The target is a glutaredoxin from a Gammaproteobacteria bacterium.

Target sequence: MQTKFKVVVYGTKWCIYCIAARRLLKNKKIKYENIIVSNANKRKELELLSGGKTVPQIFINSKPIGGFDQLLSLEENGFLESMLEKS

Starting nanobody, numbered sequentially along its chain: EVQLVESGGGLVQAGDSLRLSCTASGRTSSIYTTAWFRQAPGKEREFVSVIDARVDVTDYADSVRGRFSISADSAKNTVYLQMNSLKPEDTAVYYCAVSLSRGITNYADEDEYDHWGQGTQVTVSS

The structures and the effect of every substitution were inferred from computer predictions, and none was measured.

The first variant carried Asp52→Trp in the binder's CDR2 and Gly103→Leu in its CDR3. Asp52 had rested against target Ile16, while Gly103 had only grazed target Ile16 and Tyr17. The pair underperformed by a large margin in silico and gave no reliable binding pose. Both substitutions added bulk beside the same helical stretch of the target, so crowding was a plausible cause.

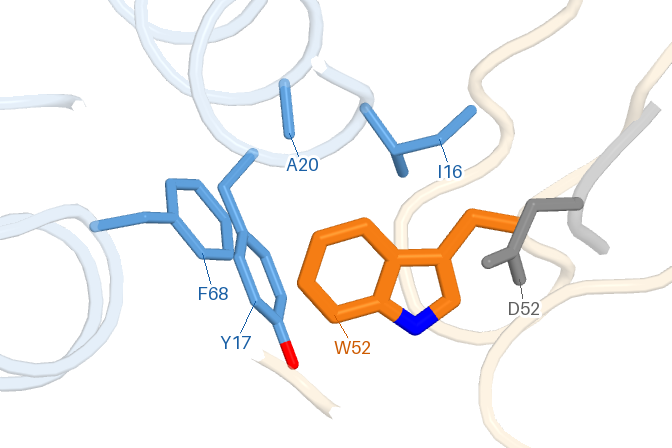
Asp52→Trp near target Ile16, Tyr17, Ala20 and Phe68, with the old side chain gray, the new one orange and target residues blue. In every panel, a dashed line is a polar contact in that particular model; the text counts only contacts that most of the models share.

Ile104→Tyr and Ala108→Ile were then made in CDR3 of the starting design. Ile104 had shared a backbone hydrogen bond with target Ile16, and Ala108 had lain against target Trp14. This variant was expected to enhance affinity and became the best design so far. Tyr104 gave up the hydrogen bond and only brushed target Val55, while Ile108 stayed on Trp14 and binder Tyr107 gained contact with target Cys15. A larger hydrophobic group may have covered the tryptophan ring better, though neither substitution was tested alone.

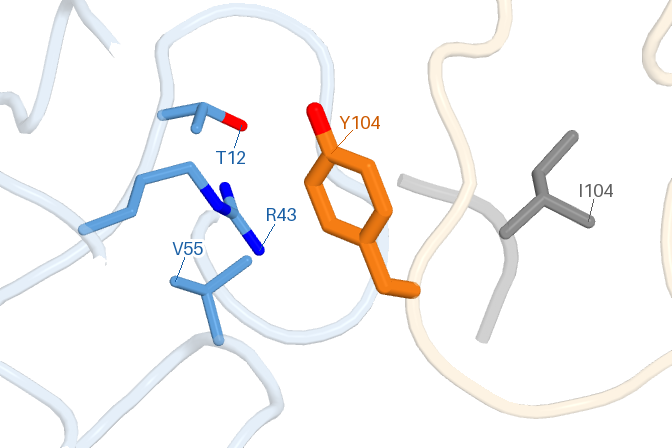
Ile104→Tyr near target Thr12, Arg43 and Val55, with the old binder laid onto the new pose.

Next came Thr58→Ile in CDR2 and Tyr107→Phe in CDR3. Thr58 had no lasting contact with the target. Tyr107 had hydrogen-bonded backbone to backbone with target Trp14 and nestled among Trp14, Cys15, Ile16 and Ile19. Predicted affinity was essentially unchanged, and neither substitution was kept. Ile58 remained uninvolved, Phe107 reproduced the tyrosine's contacts, and binder Asp59 settled against target Ile19. The tyrosine hydroxyl therefore seemed dispensable in this largely nonpolar patch.

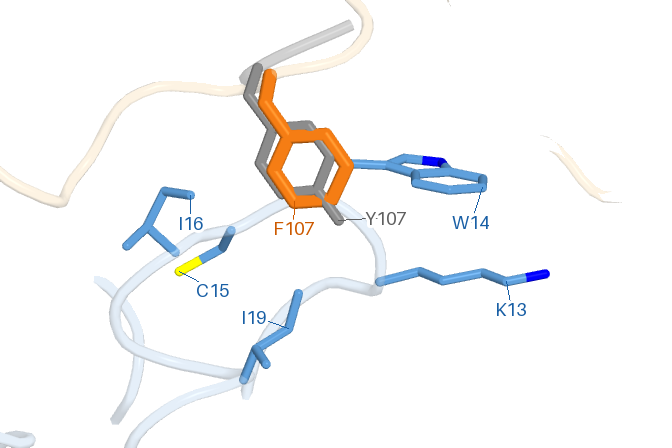
Tyr107→Phe beside target Trp14, Cys15, Ile16 and Ile19.

Val57→Thr and Asp59→Ile both altered CDR2. Val57 had sat against target Ile16, Ile19 and Ala20, whereas Asp59 had just reached target Trp14. The variant was expected to reduce affinity sharply, and it could not be placed on the target with confidence. Threonine is close to valine in shape, so replacing an exposed charge with a greasy side chain at 59 may have been the greater disturbance.

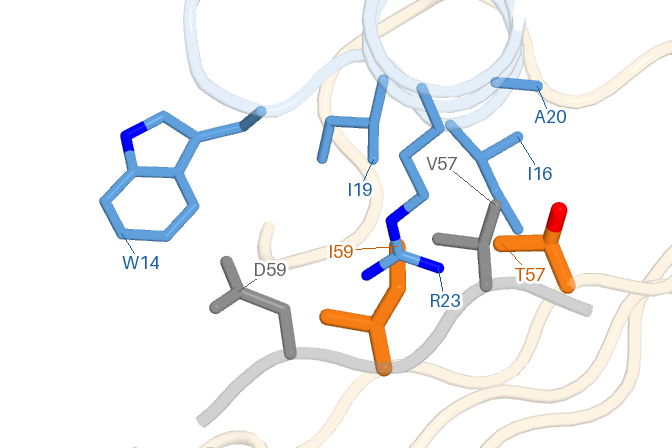
Val57→Thr and Asp59→Ile near target Trp14, Ile16, Ile19, Ala20 and Arg23.

Another variant combined Asp59→Tyr with Tyr104→Trp. The old residues had made only glancing contact, Asp59 with target Trp14 and Tyr104 with target Val55. In silico it fell far below the best design so far. No dependable pose emerged to explain why, although the larger rings may have needed more room than these sites offered.

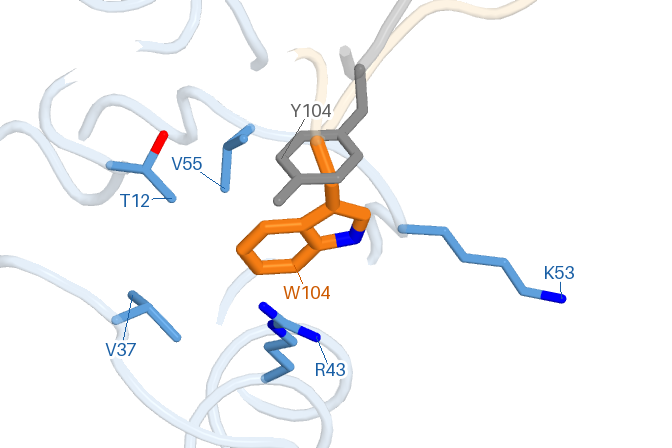
Tyr104→Trp near target Thr12, Val37, Arg43, Lys53 and Val55.

Thr33→Gln in CDR1 was tried with Val57→Met and Gly103→Leu. Thr33 had made no steady contact, Val57 had covered target Ile16, Ile19 and Ala20, and Gly103 had skimmed target Tyr17. A large reduction in affinity was predicted, and the binding pose was uncertain. Leu103 had now appeared in two such variants, hinting that the loop needed glycine's small size or flexibility, but the longer side chains at 33 and 57 could also have been responsible.

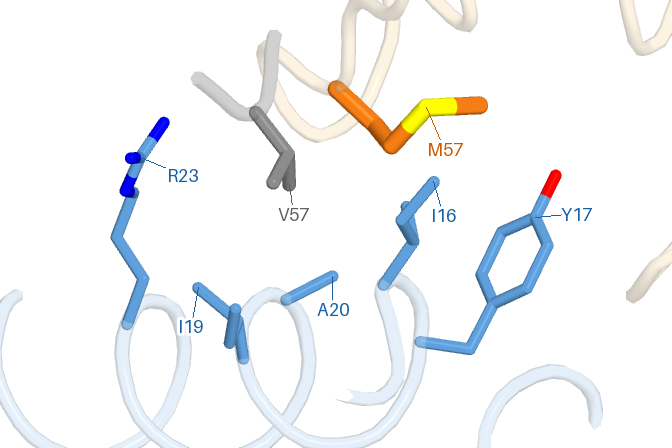
Val57→Met near target Ile16, Tyr17, Ile19, Ala20 and Arg23.

Val57→Ser and Tyr104→Leu replaced the valine lying on target Ile16, Ile19 and Ala20 and the tyrosine at the edge of target Val55. The variant performed about as well in silico as the best design so far, and was not adopted. Ser57 still touched Ile16 and Ile19 and hydrogen-bonded to the backbone of Ile16 and Ala20. Leu104 restored the backbone bond to Ile16, but binder Arg102 lost a salt bridge to target Asp69. Gains and losses may have cancelled, and position 57 could evidently accommodate a small polar residue.

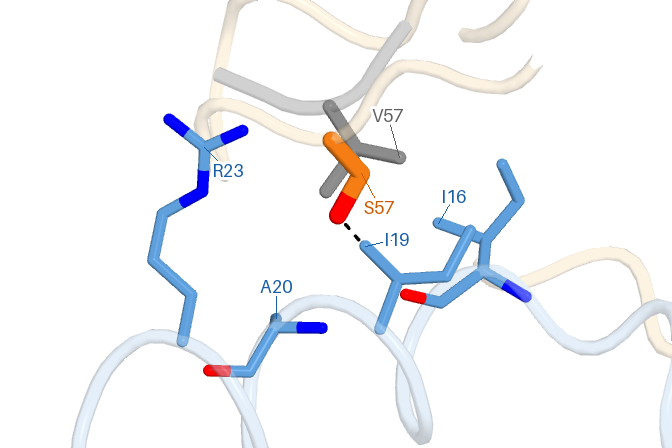
Val57→Ser beside target Ile16, Ile19, Ala20 and Arg23.

Asp59→Leu and Ile108→Pro changed two neighbors of target Trp14, which Asp59 had touched lightly and Ile108 more firmly. This combination underperformed badly in silico, leaving no trustworthy pose. Proline restricts the backbone and may have distorted CDR3, but this was also another variant that fared poorly without Asp59.

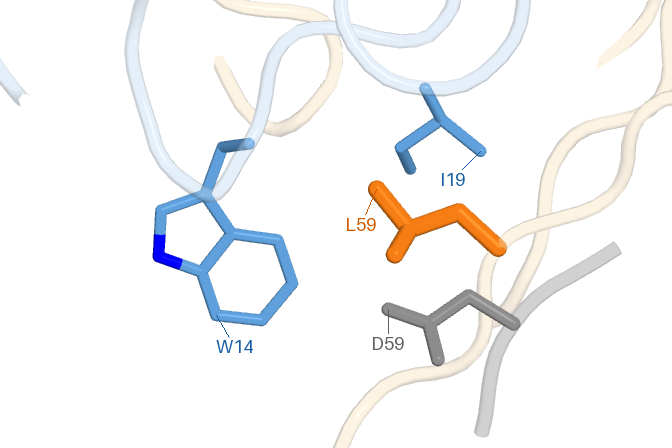
Asp59→Leu near target Trp14 and Ile19.

The following variant brought together Val55→Ile in the binder's CDR2 with Thr105→Met and Tyr107→Ile in CDR3. Binder Val55 had loosely bordered target Ile16, Tyr17, Ala20, Arg23 and Phe68, and Thr105 had grazed target Trp14, Cys15 and Ile16. Tyr107 had held its backbone bond to Trp14 and contacted Trp14, Cys15, Ile16 and Ile19. The variant outperformed the best design so far in silico, and all three substitutions were carried forward.

Ile55 now pressed against Ile16, Tyr17, Ala20 and Phe68. Met105 lay on Ile16 and bonded to it backbone to backbone, while Ile107 kept the tyrosine's interactions except with Cys15. In the binder's framework, Phe47 met target Trp14 and Asp62 formed a salt bridge with target Lys13, although binder Arg102 lost its bonds to target Tyr17 and Asp69. Closer hydrophobic packing around Ile16 probably helped, with no single substitution clearly responsible.

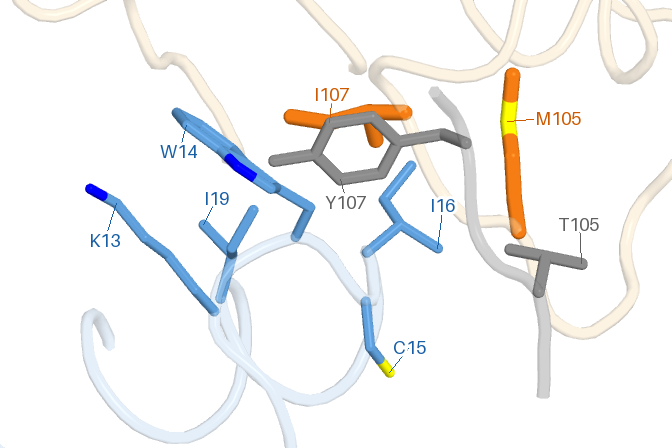
Tyr107→Ile and Thr105→Met beside target Lys13, Trp14, Cys15, Ile16 and Ile19.

Asp56→Gly and Ile107→Asn were tested on this new background. Asp56 had held target Arg23 through a salt bridge and a backbone hydrogen bond, and Ile107 had sat among target Trp14, Ile16 and Ile19. The change was expected to reduce affinity greatly. Gly56 kept only the backbone bond. Asn107 retained the bond to Trp14 and added one to the Ile16 backbone, but left Ile19, and binder Thr33, Asp52 and Ile55 slipped off Ile16. The new polar contacts apparently could not repay the lost charge pair and hydrophobic cover.

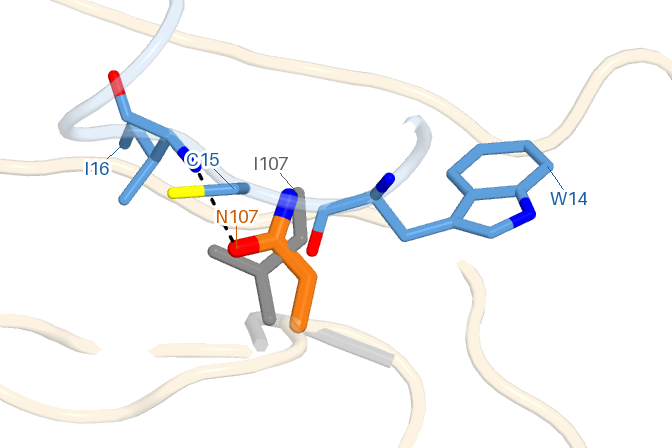
Ile107→Asn beside target Trp14, Cys15 and Ile16, with the old binder laid onto the new pose.

Asp52→Ser was paired with Tyr104→Asn. Asp52 had leaned on target Ile16, and Tyr104 by now lay against target Cys15 and Val55. With an expected enhancement in affinity, this became the best design so far. Ser52 only brushed Ile16, and binder Thr33 lost contact with it. Asn104, however, touched target Tyr17 and hydrogen-bonded to the backbone of Ile16, Tyr17 and target Val55. Its small amide can both donate and accept hydrogen bonds, which likely suited these exposed backbone groups. Removing a charge beside the nonpolar Ile16 may also have helped.

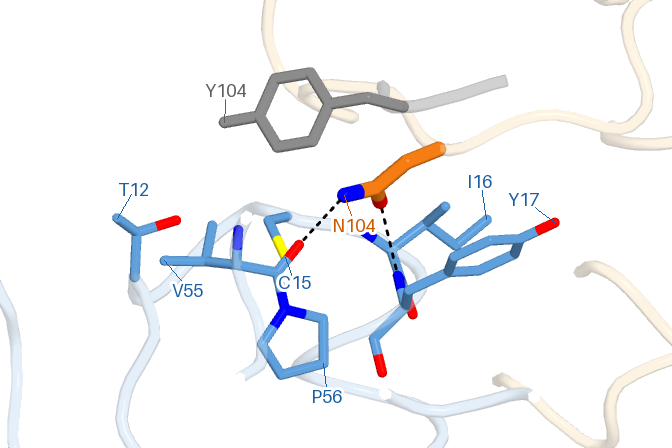
Tyr104→Asn near target Cys15, Ile16, Tyr17 and Val55.

Val57→Ile and Asn104→Met came next. Val57 had contacted target Ile16, Ile19 and Ala20, and Asn104 had bridged the backbone of target Ile16, Tyr17 and Val55. The variant underperformed in silico and was set aside. Ile57 extended to target Arg23, which lost its bonds to binder Asp56 and took a backbone bond from binder Thr58 instead. Binder Ile55 left target Phe68, and Met104 engaged only Ile16. Both the disturbed arginine and the missing amide were plausible costs.

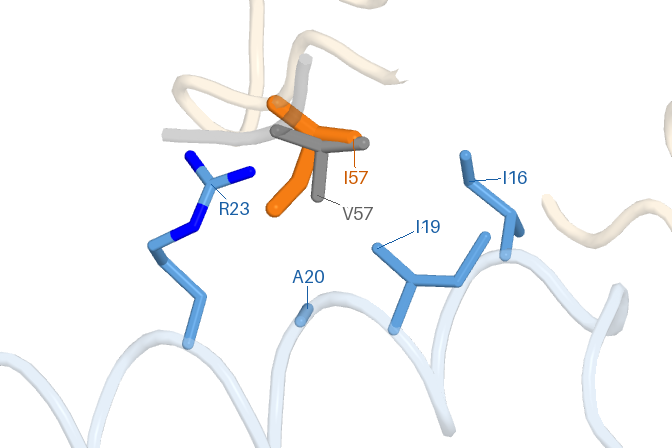
Val57→Ile beside target Ile16, Ile19, Ala20 and Arg23.

The same positions then received Val57→Tyr and Asn104→Lys, again replacing the valine on the target's helix and the asparagine bonded to its backbone. Predicted affinity dropped steeply, and no convincing complex formed. Tyrosine may have been too large for the space beside target Ala20, and a long, charged lysine was unlikely to reproduce the amide's bonds.

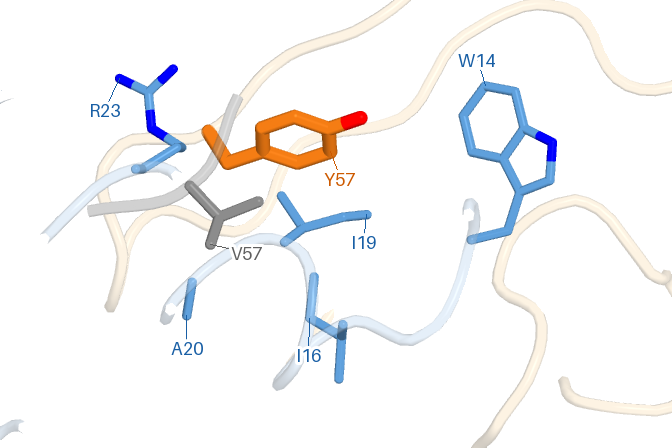
Val57→Tyr near target Trp14, Ile16, Ile19, Ala20 and Arg23.

Gly103→Met and Asn104→Leu changed adjacent CDR3 residues. Gly103 had skirted target Ile16 and Tyr17, next to the bonds from Asn104 to those residues and target Val55. This variant underperformed by a wide margin in silico. Met103 reached Tyr17 and Leu104 touched and bonded to Ile16, but binder Met105 lost its hold on Ile16 and binder Asp59 left target Ile19. Leucine had been tolerated at 104 when it replaced tyrosine, so the damage probably came from giving up asparagine's bonds, from reshaping the loop at 103, or both.

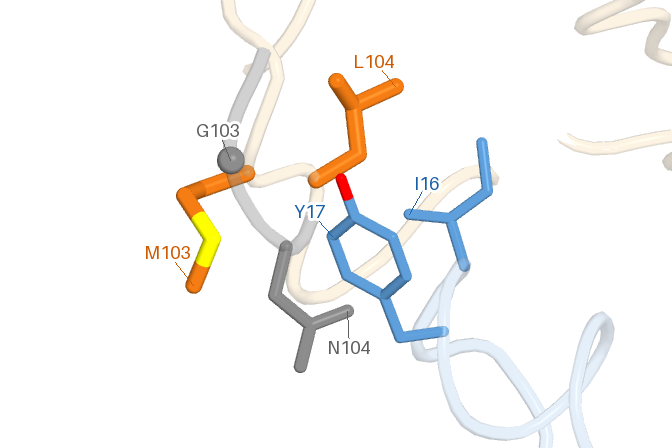
Asn104→Leu and Gly103→Met beside target Ile16 and Tyr17, with the old binder laid onto the new pose.

Ser52→Thr and Thr58→Ala were combined with Asn104→Asp. Ser52 had made slight contact with target Ile16 and Thr58 with target Arg23, while Asn104 had bonded to target Ile16, Tyr17 and Val55. A large loss of affinity was expected. Thr52 moved against Ile16 as binder Ile55 and Val57 came off it, and Ala58 remained marginal. Asp104 touched target Cys15 but made none of the former hydrogen bonds. Aspartate has asparagine's shape, yet its side chain lacks a donor and is costly to bury, which may explain part of the decline.

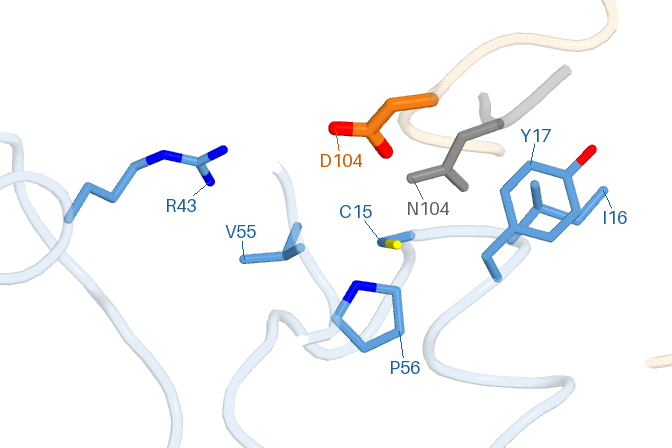
Asn104→Asp near target Cys15, Ile16, Tyr17 and Val55.

Asp59→Ser, Ile107→Thr and Ile108→Met were made together. Asp59 had rested on target Ile19, Ile107 on target Trp14, Ile16 and Ile19, and Ile108 on Trp14. In silico the variant substantially underperformed the best design so far. Met108 stayed on Trp14, but Ser59 only grazed Trp14 and Ile19. Thr107 added a hydrogen bond to the Trp14 backbone while losing its packing against Trp14 and Ile19. As with asparagine at 107, trading hydrophobic contact for a polar bond seemed unfavorable, though the other substitutions may have contributed.

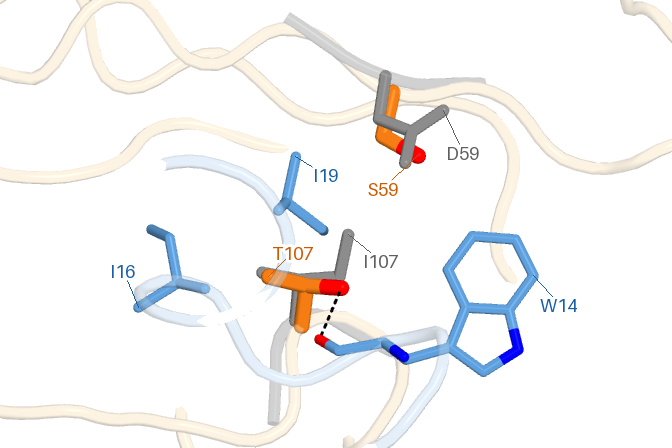
Ile107→Thr and Asp59→Ser near target Trp14, Ile16 and Ile19.

The best design overall was the one that introduced Ser52 and Asn104, and it also carried Ile55, Met105, Ile107 and Ile108. It far outperformed the starting nanobody in silico, with a confidently predicted interface.

Final sequence: EVQLVESGGGLVQAGDSLRLSCTASGRTSSIYTTAWFRQAPGKEREFVSVISARIDVTDYADSVRGRFSISADSAKNTVYLQMNSLKPEDTAVYYCAVSLSRGNMNIIDEDEYDHWGQGTQVTVSS

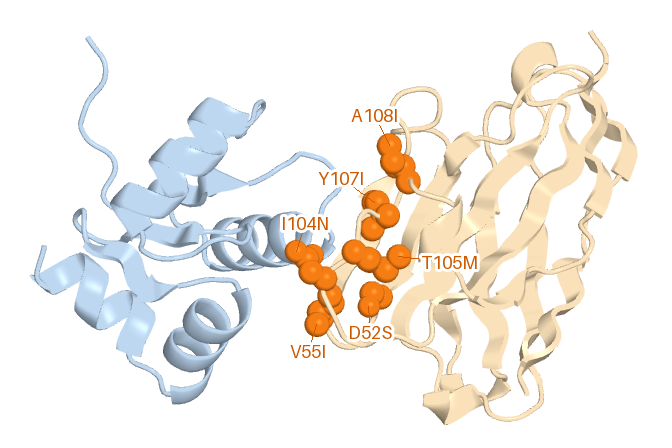
The final complex, with the target pale blue, the binder pale orange and side chains that differ from the start as orange spheres.

The predictions favored hydrophobic cover for target Trp14 and the helical face formed by Ile16, Tyr17, Ile19 and Ala20. Binder Ile55, Val57, Met105, Ile107 and Ile108 supplied it, helped by framework Phe47, while the backbones of 105 and 107 bonded to target Ile16 and Trp14. At binder position 104 they favored a small neutral amide able to bond to the backbone of target Ile16, Tyr17 and Val55. Around the edge, they favored keeping binder Asp56 against target Arg23 and Asn27, and binder Asp62 against target Lys13.

The predictions disfavored variants with a bulky residue at binder position 52, anything larger than valine at 57, a side chain at 103, a charge at 104, a small polar residue at 107 or proline at 108. Every variant that replaced binder Asp59 also fared poorly, although its modest contacts did not explain why. Because substitutions always came in combination, each of these preferences remained an inference.